The surface this antibody covers is a patchwork of helix, strand and loop on an antibiotic biosynthesis monooxygenase from Labrenzia sp. OB1. It combines acidic and polar side chains with hydrophobic ones, and takes in both ends of the target chain.

Target sequence: MPSSLFIFAEIKPKPEHFKDAQKAIIGILDQTRAESGCRSFKLFEAPDQDTLYLFEEWQDQDALDQHHAQPYTSAVFKAYEGWLAQPPHILPLHGVK

Starting antibody Fv: VH: QVQLQQSGPELVRPGASVKMSCKASGYPFPFTAMHWVKQRPGQALEWIGMIIPINDQTTLNQKFRGKATLNVDKSSNTAYMQLSSLTSEDSAVYYCARGLISLKYWGQGTTLTVSS VL: DIQMTQSPASLSASVGETVTITCRASENIDNYLTWYQQKQGKSPQLLVYNADKLAEGVPSRFSGSGSGTQFSLKINSLQPEDFGGYFCQHYYSYPWTFGGGTKLEVK

This is the structural model for those sequences.
Amino acid sequence: MPSSLFIFAEIKPKPEHFKDAQKAIIGILDQTRAESGCRSFKLFEAPDQDTLYLFEEWQDQDALDQHHAQPYTSAVFKAYEGWLAQPPHILPLHGVK
Amino acid sequence: QVQLQQSGPELVRPGASVKMSCKASGYPFPFTAMHWVKQRPGQALEWIGMIIPINDQTTLNQKFRGKATLNVDKSSNTAYMQLSSLTSEDSAVYYCARGLISLKYWGQGTTLTVSS
Amino acid sequence: DIQMTQSPASLSASVGETVTITCRASENIDNYLTWYQQKQGKSPQLLVYNADKLAEGVPSRFSGSGSGTQFSLKINSLQPEDFGGYFCQHYYSYPWTFGGGTKLEVK
Repeated sequence: MPSSLFIFAEIKPKPEHFKDAQKAIIGILDQTRAESGCRSFKLFEAPDQDTLYLFEEWQDQDALDQHHAQPYTSAVFKAYEGWLAQPPHILPLHGVK
Repeated sequence: QVQLQQSGPELVRPGASVKMSCKASGYPFPFTAMHWVKQRPGQALEWIGMIIPINDQTTLNQKFRGKATLNVDKSSNTAYMQLSSLTSEDSAVYYCARGLISLKYWGQGTTLTVSS
Repeated sequence: DIQMTQSPASLSASVGETVTITCRASENIDNYLTWYQQKQGKSPQLLVYNADKLAEGVPSRFSGSGSGTQFSLKINSLQPEDFGGYFCQHYYSYPWTFGGGTKLEVK
């Protein structure tokens, strides 16, 4: 597919909430990957467990909009209001080859 | 349903500043970029810049550096654009629009008139 | 900045005709190209994204094509509601830029 929407997200939880933030995203992985417009949704952590990273690939903007509208996605974002040391950093990307 | 409601028309003098608003509803406001676009008759539309509300992540067209400042208020789901040092060249319709790539949803536009 | 050169600037046509509007990018933008329609006094409306993907709710008489530097919007069998403004926009890199627009008028 030549035209995907790629998202890289950097998530920095407060130290006491790192596992909470991690569990919240783990809890939506299956549902997210099952969305018809989701091509990839991968969670990573830094080796020192201070940062979570998401690499996402969506069919298009409508697919991402539908994901953000899901109750399970909204629940994660609401929980994150109290758990993050800083707001997430979001980087839209173009594919190279 | 996604809606973008912009503030009303502005009539201002040269040299002043103006702040216009774009209130969003119907989507998770923090996670999708809000863009601002300038339209003058007889000229191509101009992209001013965008802001992603979750972290105030801003990208501004270099042409509008020093002219436009983008802000958000996440508690009211409202994006703001301030234009400074106004001249007649700033008279235009200004739109907000949302998206990370395609701009499917647009506000109704705010008409700015700068006259002496 | 990537320049978008749109042609024609104005076009007269009758209901039922087929018309084509073109955009040329000054650099390769792959397929990162959108088409918008704008009626007089109204906000733009998305027609096509990713060069050839029809937005939801847009009639199938609209189609986009092209990649790289050359792009077209085709409107088959014009309807009365199709008269108005059309413009392209790339989102390959910042700043995003727009074509100069095409005014489609009834003959």

All structures here are predicted, and every effect on binding is computed from them rather than measured. Antibody residues carry H: for the heavy chain or L: for the light chain, and target residues have no prefix. Numbering runs sequentially along each chain. Each step is compared with the parent, the best design so far.

Step 1 changes Q to E at position H:57 in CDR-H2, where glutamine rests against H89 and hydrogen bonds to the I90 backbone. The variant's predicted affinity is on a par with the parent's. Glutamate gives up those contacts and hydrogen bonds to H89, which looks like an even trade. The parent stays.

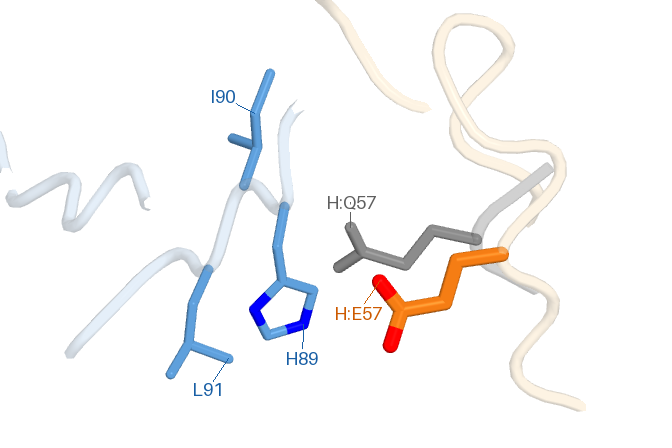
Q to E at H:57 near H89 and I90, with the old side chain gray, the new one orange and target residues blue. Each close-up shows one of several predicted models, with close polar atoms joined by dashes; the text follows the consensus of the predictions, so the two can differ.

Step 2 pairs T to A at H:32 with Y to L at L:32. The threonine only grazes Q61, D65 and H68, while the tyrosine lies against H94. Together, the mutations appear to strongly disfavor binding, and no reliable complex is predicted. Losing the aromatic ring at H94 is a plausible cause, but neither mutation is isolated. Both are dropped.

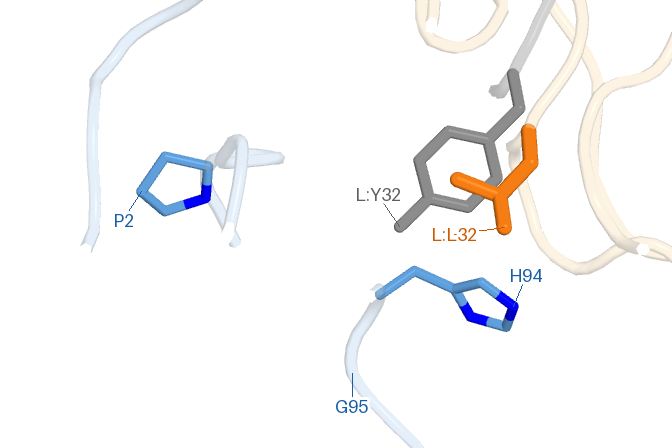
Y to L at L:32, with P2, H94 and G95.

Step 3 makes F to Y at H:31, which contacts H68 and F77, and Y to F at L:92, which hydrogen bonds to H94 through its backbone. For predicted binding, the pair is neutral. H:Y31 keeps F77 but loses H68, and H:P28 picks up F77. L:F92 retains the backbone bond, which needs no hydroxyl. The parent is unchanged.

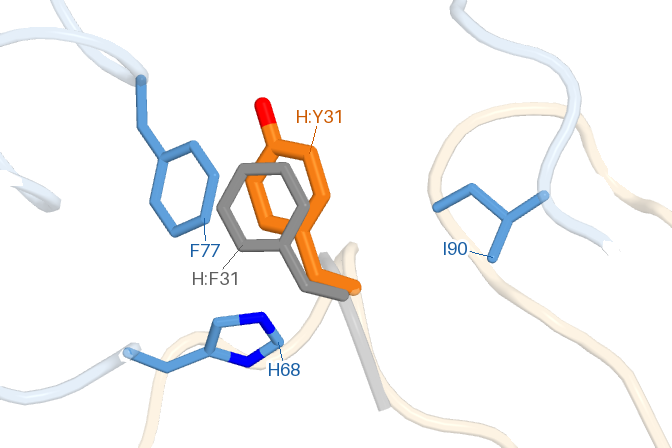
F to Y at H:31, with H68, F77 and I90.

Step 4 combines F to L at H:31, R to F at H:98 and Y to E at L:32. The old residues supply packing against H68 and F77, a salt bridge to D65, and packing against H94, respectively. Predicted affinity falls steeply, and the variant has no dependable pose. Any of these changes could be responsible, and none is kept.

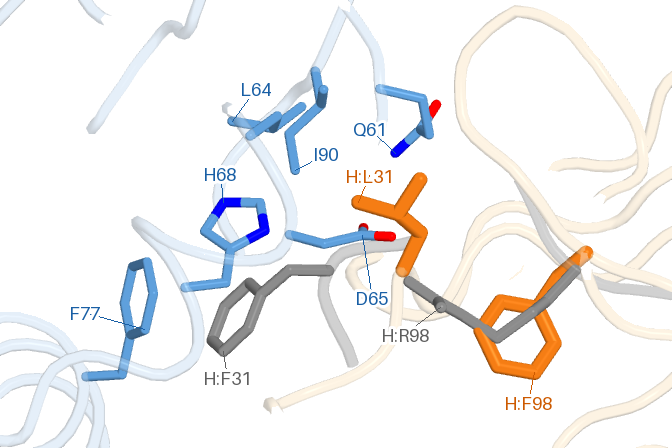
F to L at H:31 and R to F at H:98, laid onto the parent's pose near D65, H68 and F77.

Step 5 makes only Y to E at L:32, replacing the ring beside H94. Taken on its own, this mutation appears to sharply disfavor binding, again leaving no credible complex. It is enough to account for step 4, so the heavy-chain mutations there remain unjudged. A flexible carboxylate probably cannot replace tyrosine's broad, flat contact with histidine. The tyrosine stays.

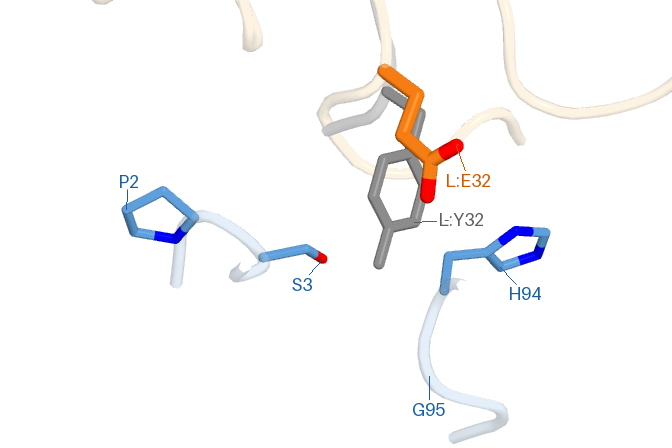
Y to E at L:32, with S3, H94 and G95.

Step 6 alters CDR-H3 with R to H at H:98 and S to N at H:102. The arginine pairs with D65, and the serine brushes Q61. For predicted binding, the combination is beneficial. H:H98 hydrogen bonds to D65, while H:N102 remains marginal to the interface. H:L100 now reaches I7 and L:Y32 bonds to the G95 backbone, although L:Y49 loses its bond to D60. A small resettling of the interface may explain the gain. This variant becomes the parent.

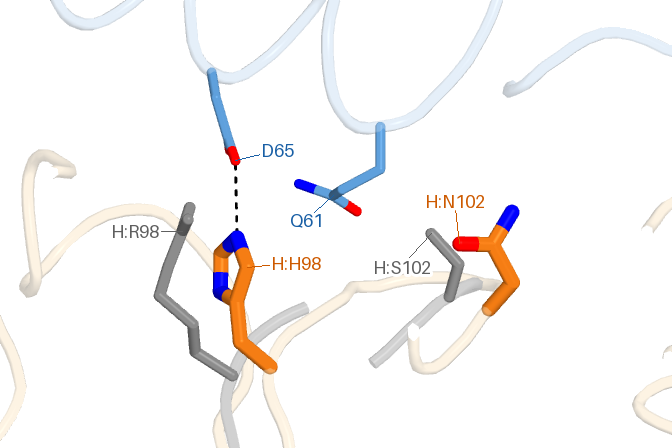
R to H at H:98 and S to N at H:102, with Q61 and D65.

Step 7 makes H to R at H:98, L to Y at H:100 and N to D at L:31. In the parent, the histidine bonds to D65, the leucine touches I7 and makes a backbone bond to Q61, and the asparagine hardly meets S3. The variant shows a predicted affinity gain.

H:R98 restores the salt bridge. H:Y100 keeps the Q61 bond and spreads across L5, I7, L64 and P92, a hydrophobic patch that a large ring can cover more fully than leucine. L:D31 bonds to both the side chain and backbone of S3, a natural role for a short hydrogen-bond acceptor. These additions likely outweigh lost contacts, such as H:F31 with H68, though the credit cannot be divided. All three mutations carry forward.

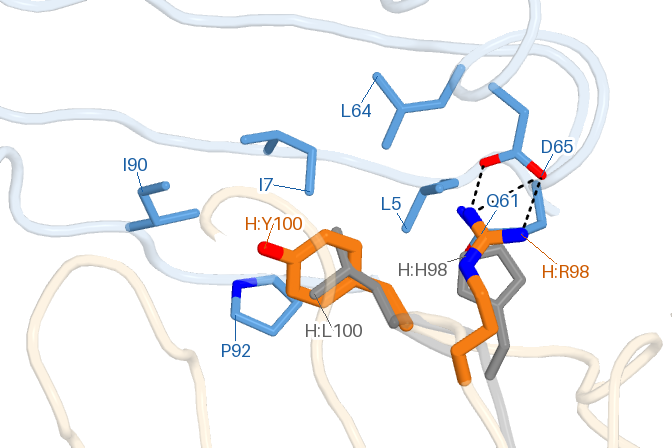
L to Y at H:100 and H to R at H:98, with L5, I7, L64, D65 and P92.

Step 8 changes G to L at H:99, a residue that only skims Q61. By itself, the mutation appears to heavily disfavor binding, and no trustworthy pose emerges. Glycine may leave necessary room here, or allow a backbone shape that positions its neighbors H:R98 and H:Y100. It is retained.

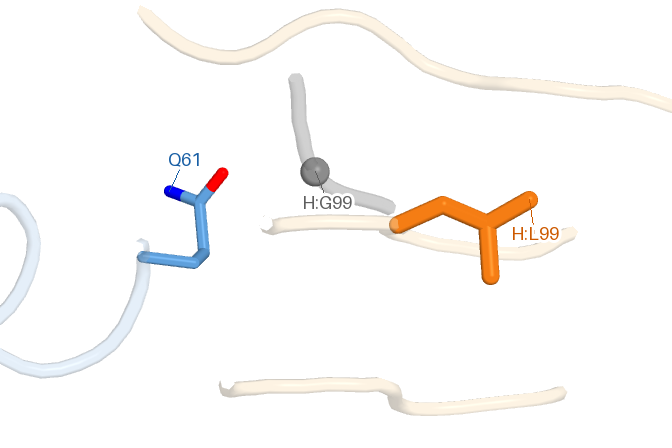
G to L at H:99, laid onto the parent's pose beside Q61.

Step 9 brings I to L at H:54, I to L at H:101 and D to T at L:31. The old residues contact P88 and I90; L5, D60 and Q61; and S3, respectively. For predicted binding, the set is detrimental. H:L54 preserves its contacts, but H:L101 packs only against L5, and L:T31 has no lasting hold on the target. The losses at those two positions are the likelier causes. The parent stands.

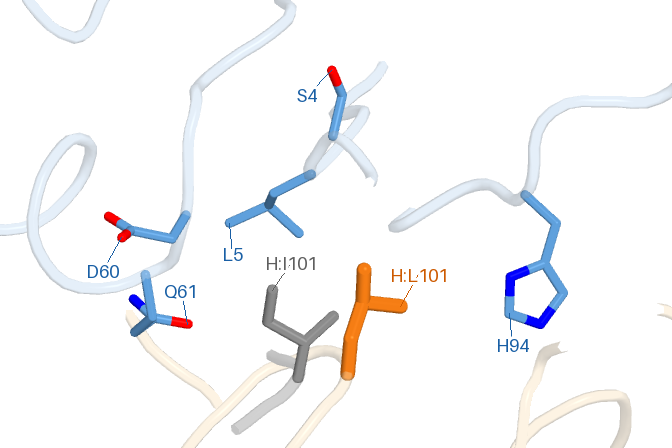
I to L at H:101, with L5, D60 and Q61.

Step 10 tries G to K at H:99, next to Q61. The variant suffers a large predicted affinity loss and yields no convincing complex. Since greasy leucine and charged lysine fare alike, the constraint is probably space or backbone geometry rather than polarity. Glycine stays.

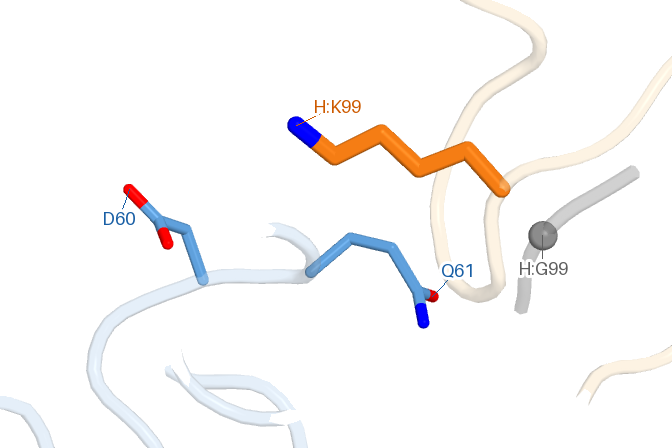
G to K at H:99, with D60 and Q61.

Step 11 joins Q to E at H:57, now only faintly touching H89, with I to T at H:101, which lies against L5, D60 and Q61. Taken together, they appear to favor binding. H:E57 hydrogen bonds to H89, while the smaller H:T101 only brushes L5 and Q61. The glutamate was neutral in step 1, but in this parent it has no I90 bond to sacrifice. That may matter, or threonine may better suit the polar edge of the patch. The pair enters the new parent.

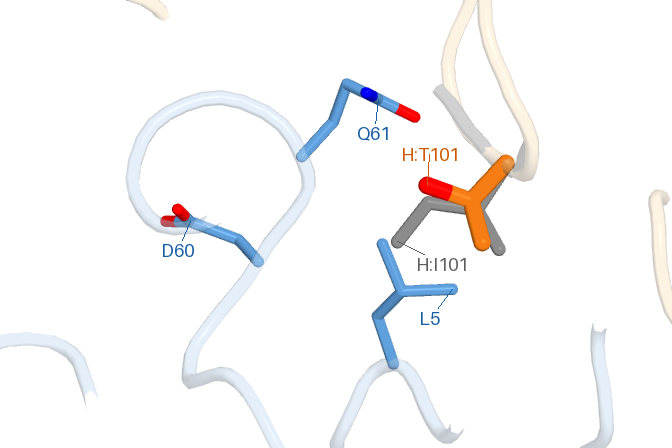
I to T at H:101, with L5, D60 and Q61.

Step 12 changes N to I at H:55, whose asparagine hydrogen bonds to the P88 backbone. For predicted binding, this is severely detrimental, with no reliable pose. Isoleucine's side chain cannot donate a bond to the proline carbonyl, and its branching may also strain the CDR-H2 turn. Asparagine is kept.

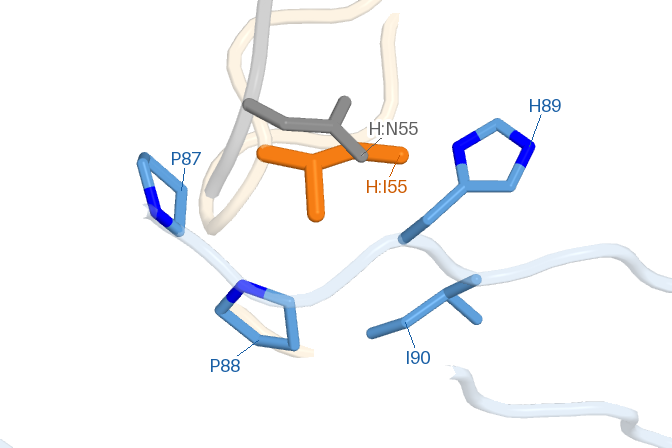
N to I at H:55, with P87, P88 and H89.

Step 13 makes R to K at H:98, the partner of D65, and T to L at H:101, in light contact with L5 and Q61. Predicted affinity declines. Lysine keeps the salt bridge and leucine packs against L5, but H:Y100 loses L5 and L:D31 loses the S3 backbone. Leucine may crowd the tyrosine, though lysine's share is unknown. Neither is adopted.

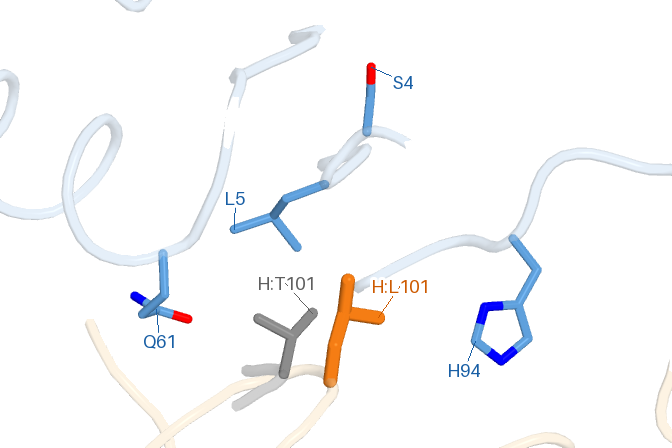
T to L at H:101, with S4, L5 and Q61.

Step 14 combines N to I at H:55, bonded to P88, with Y to H at L:32, which rests on S3 and H94. The pair appears to strongly disfavor binding, and the complex cannot be modelled with confidence. The isoleucine did the same alone, so this says little about histidine at L:32. The parent remains.

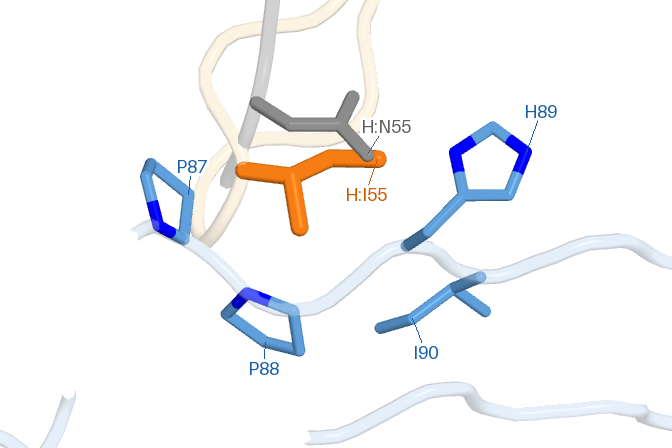
N to I at H:55, with P88, H89 and I90.

Step 15 changes D to G at H:56, which has no consistent contact with the target. For predicted binding, the mutation is beneficial. Glycine makes no steady contact either, and H:P28 loses F77, so contacts do not explain the gain. Glycine might relax the turn between H:N55 and H:E57. This variant becomes the parent.

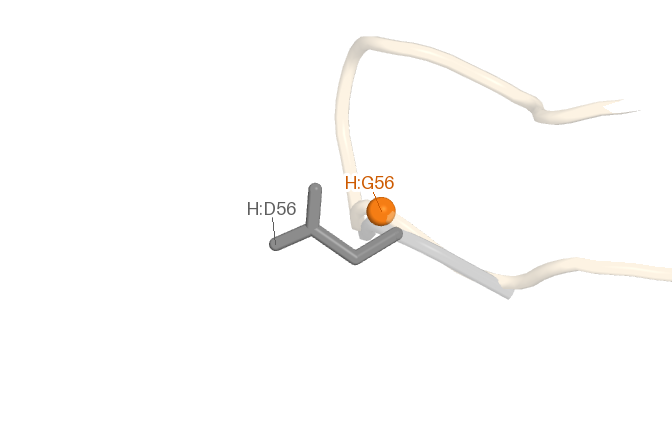
D to G at H:56, with no target residue close enough to draw.

Step 16 makes E to Y at H:57, D to Y at L:30 and D to T at L:31. These acids respectively bond to H89, graze K97, and bond to the side chain and backbone of S3. The variant shows a large predicted affinity loss. Neither tyrosine finds a steady partner, and threonine keeps only the S3 side-chain bond. Giving up well-placed polar contacts for unused bulk is the probable cost. All three are discarded.

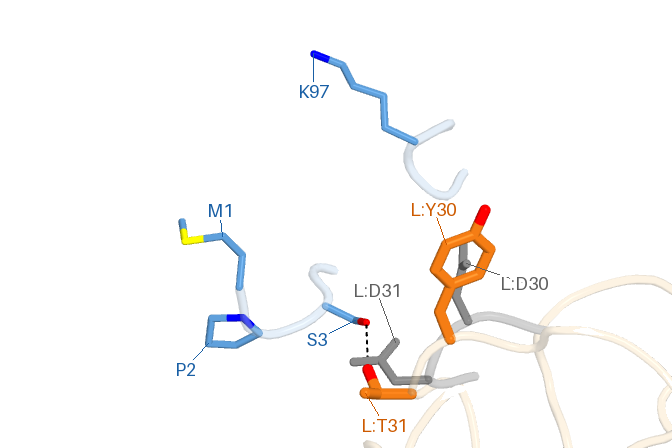
D to T at L:31 and D to Y at L:30, with P2, S3 and K97.

Step 17 changes Y to F at L:49, a framework residue that both packs against D60 and hydrogen bonds to it. Taken on its own, the mutation appears to be binding-neutral. Phenylalanine keeps the packing without the bond, suggesting that the hydroxyl adds little. The parent is retained.

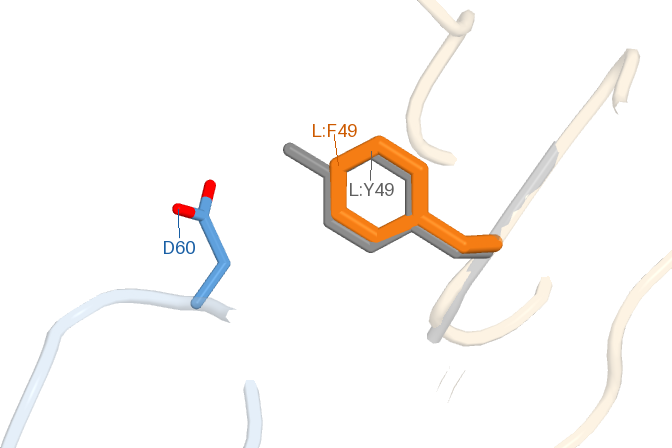
Y to F at L:49, beside D60.

The best design overall comes from step 15 and is predicted to bind far better than the start, with a confidently modelled interface. It differs from the start by H:G56, H:E57, H:Y100, H:T101, H:N102 and L:D31.

Its sequence: VH: QVQLQQSGPELVRPGASVKMSCKASGYPFPFTAMHWVKQRPGQALEWIGMIIPINGETTLNQKFRGKATLNVDKSSNTAYMQLSSLTSEDSAVYYCARGYTNLKYWGQGTTLTVSS VL: DIQMTQSPASLSASVGETVTITCRASENIDDYLTWYQQKQGKSPQLLVYNADKLAEGVPSRFSGSGSGTQFSLKINSLQPEDFGGYFCQHYYSYPWTFGGGTKLEVK

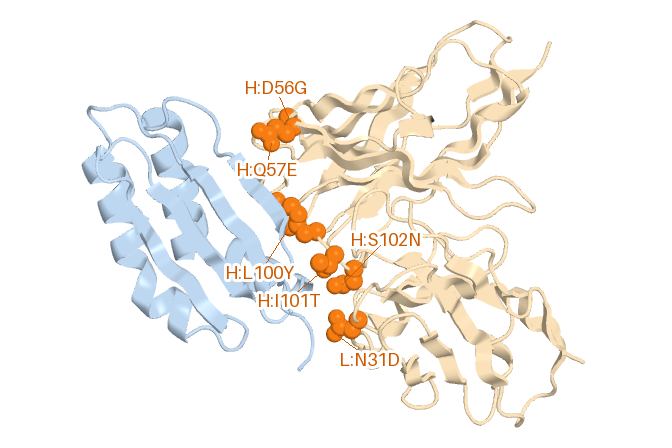
The final complex, with the target pale blue, the antibody pale orange and side chains that differ from the start as orange spheres.

Against this target, the predictions favor a large aromatic at H:100 over L5, I7, L64 and P92, with the CDR-H3 backbone bonded to Q61 and a small threonine at H:101. The acidic helix pairs with H:R98 at D65 and H:K104 at D62, although histidine can also serve D65. Aromatic rings meet H68 and F77 from H:31, H94 from L:32 and L:92, and D60 from L:49, where the hydroxyl seems optional. Polar partners complete the interface: H:N55 for the P88 backbone, H:E57 for H89 and L:D31 for S3. Glycine is favored at H:56 and H:99.

The clearest things to avoid in these models are bulk at H:99, isoleucine at H:55 and glutamate in place of L:Y32. Leucine at H:101 and threonine at L:31 also look unfavorable, but they appear only alongside other mutations, so that evidence is weaker.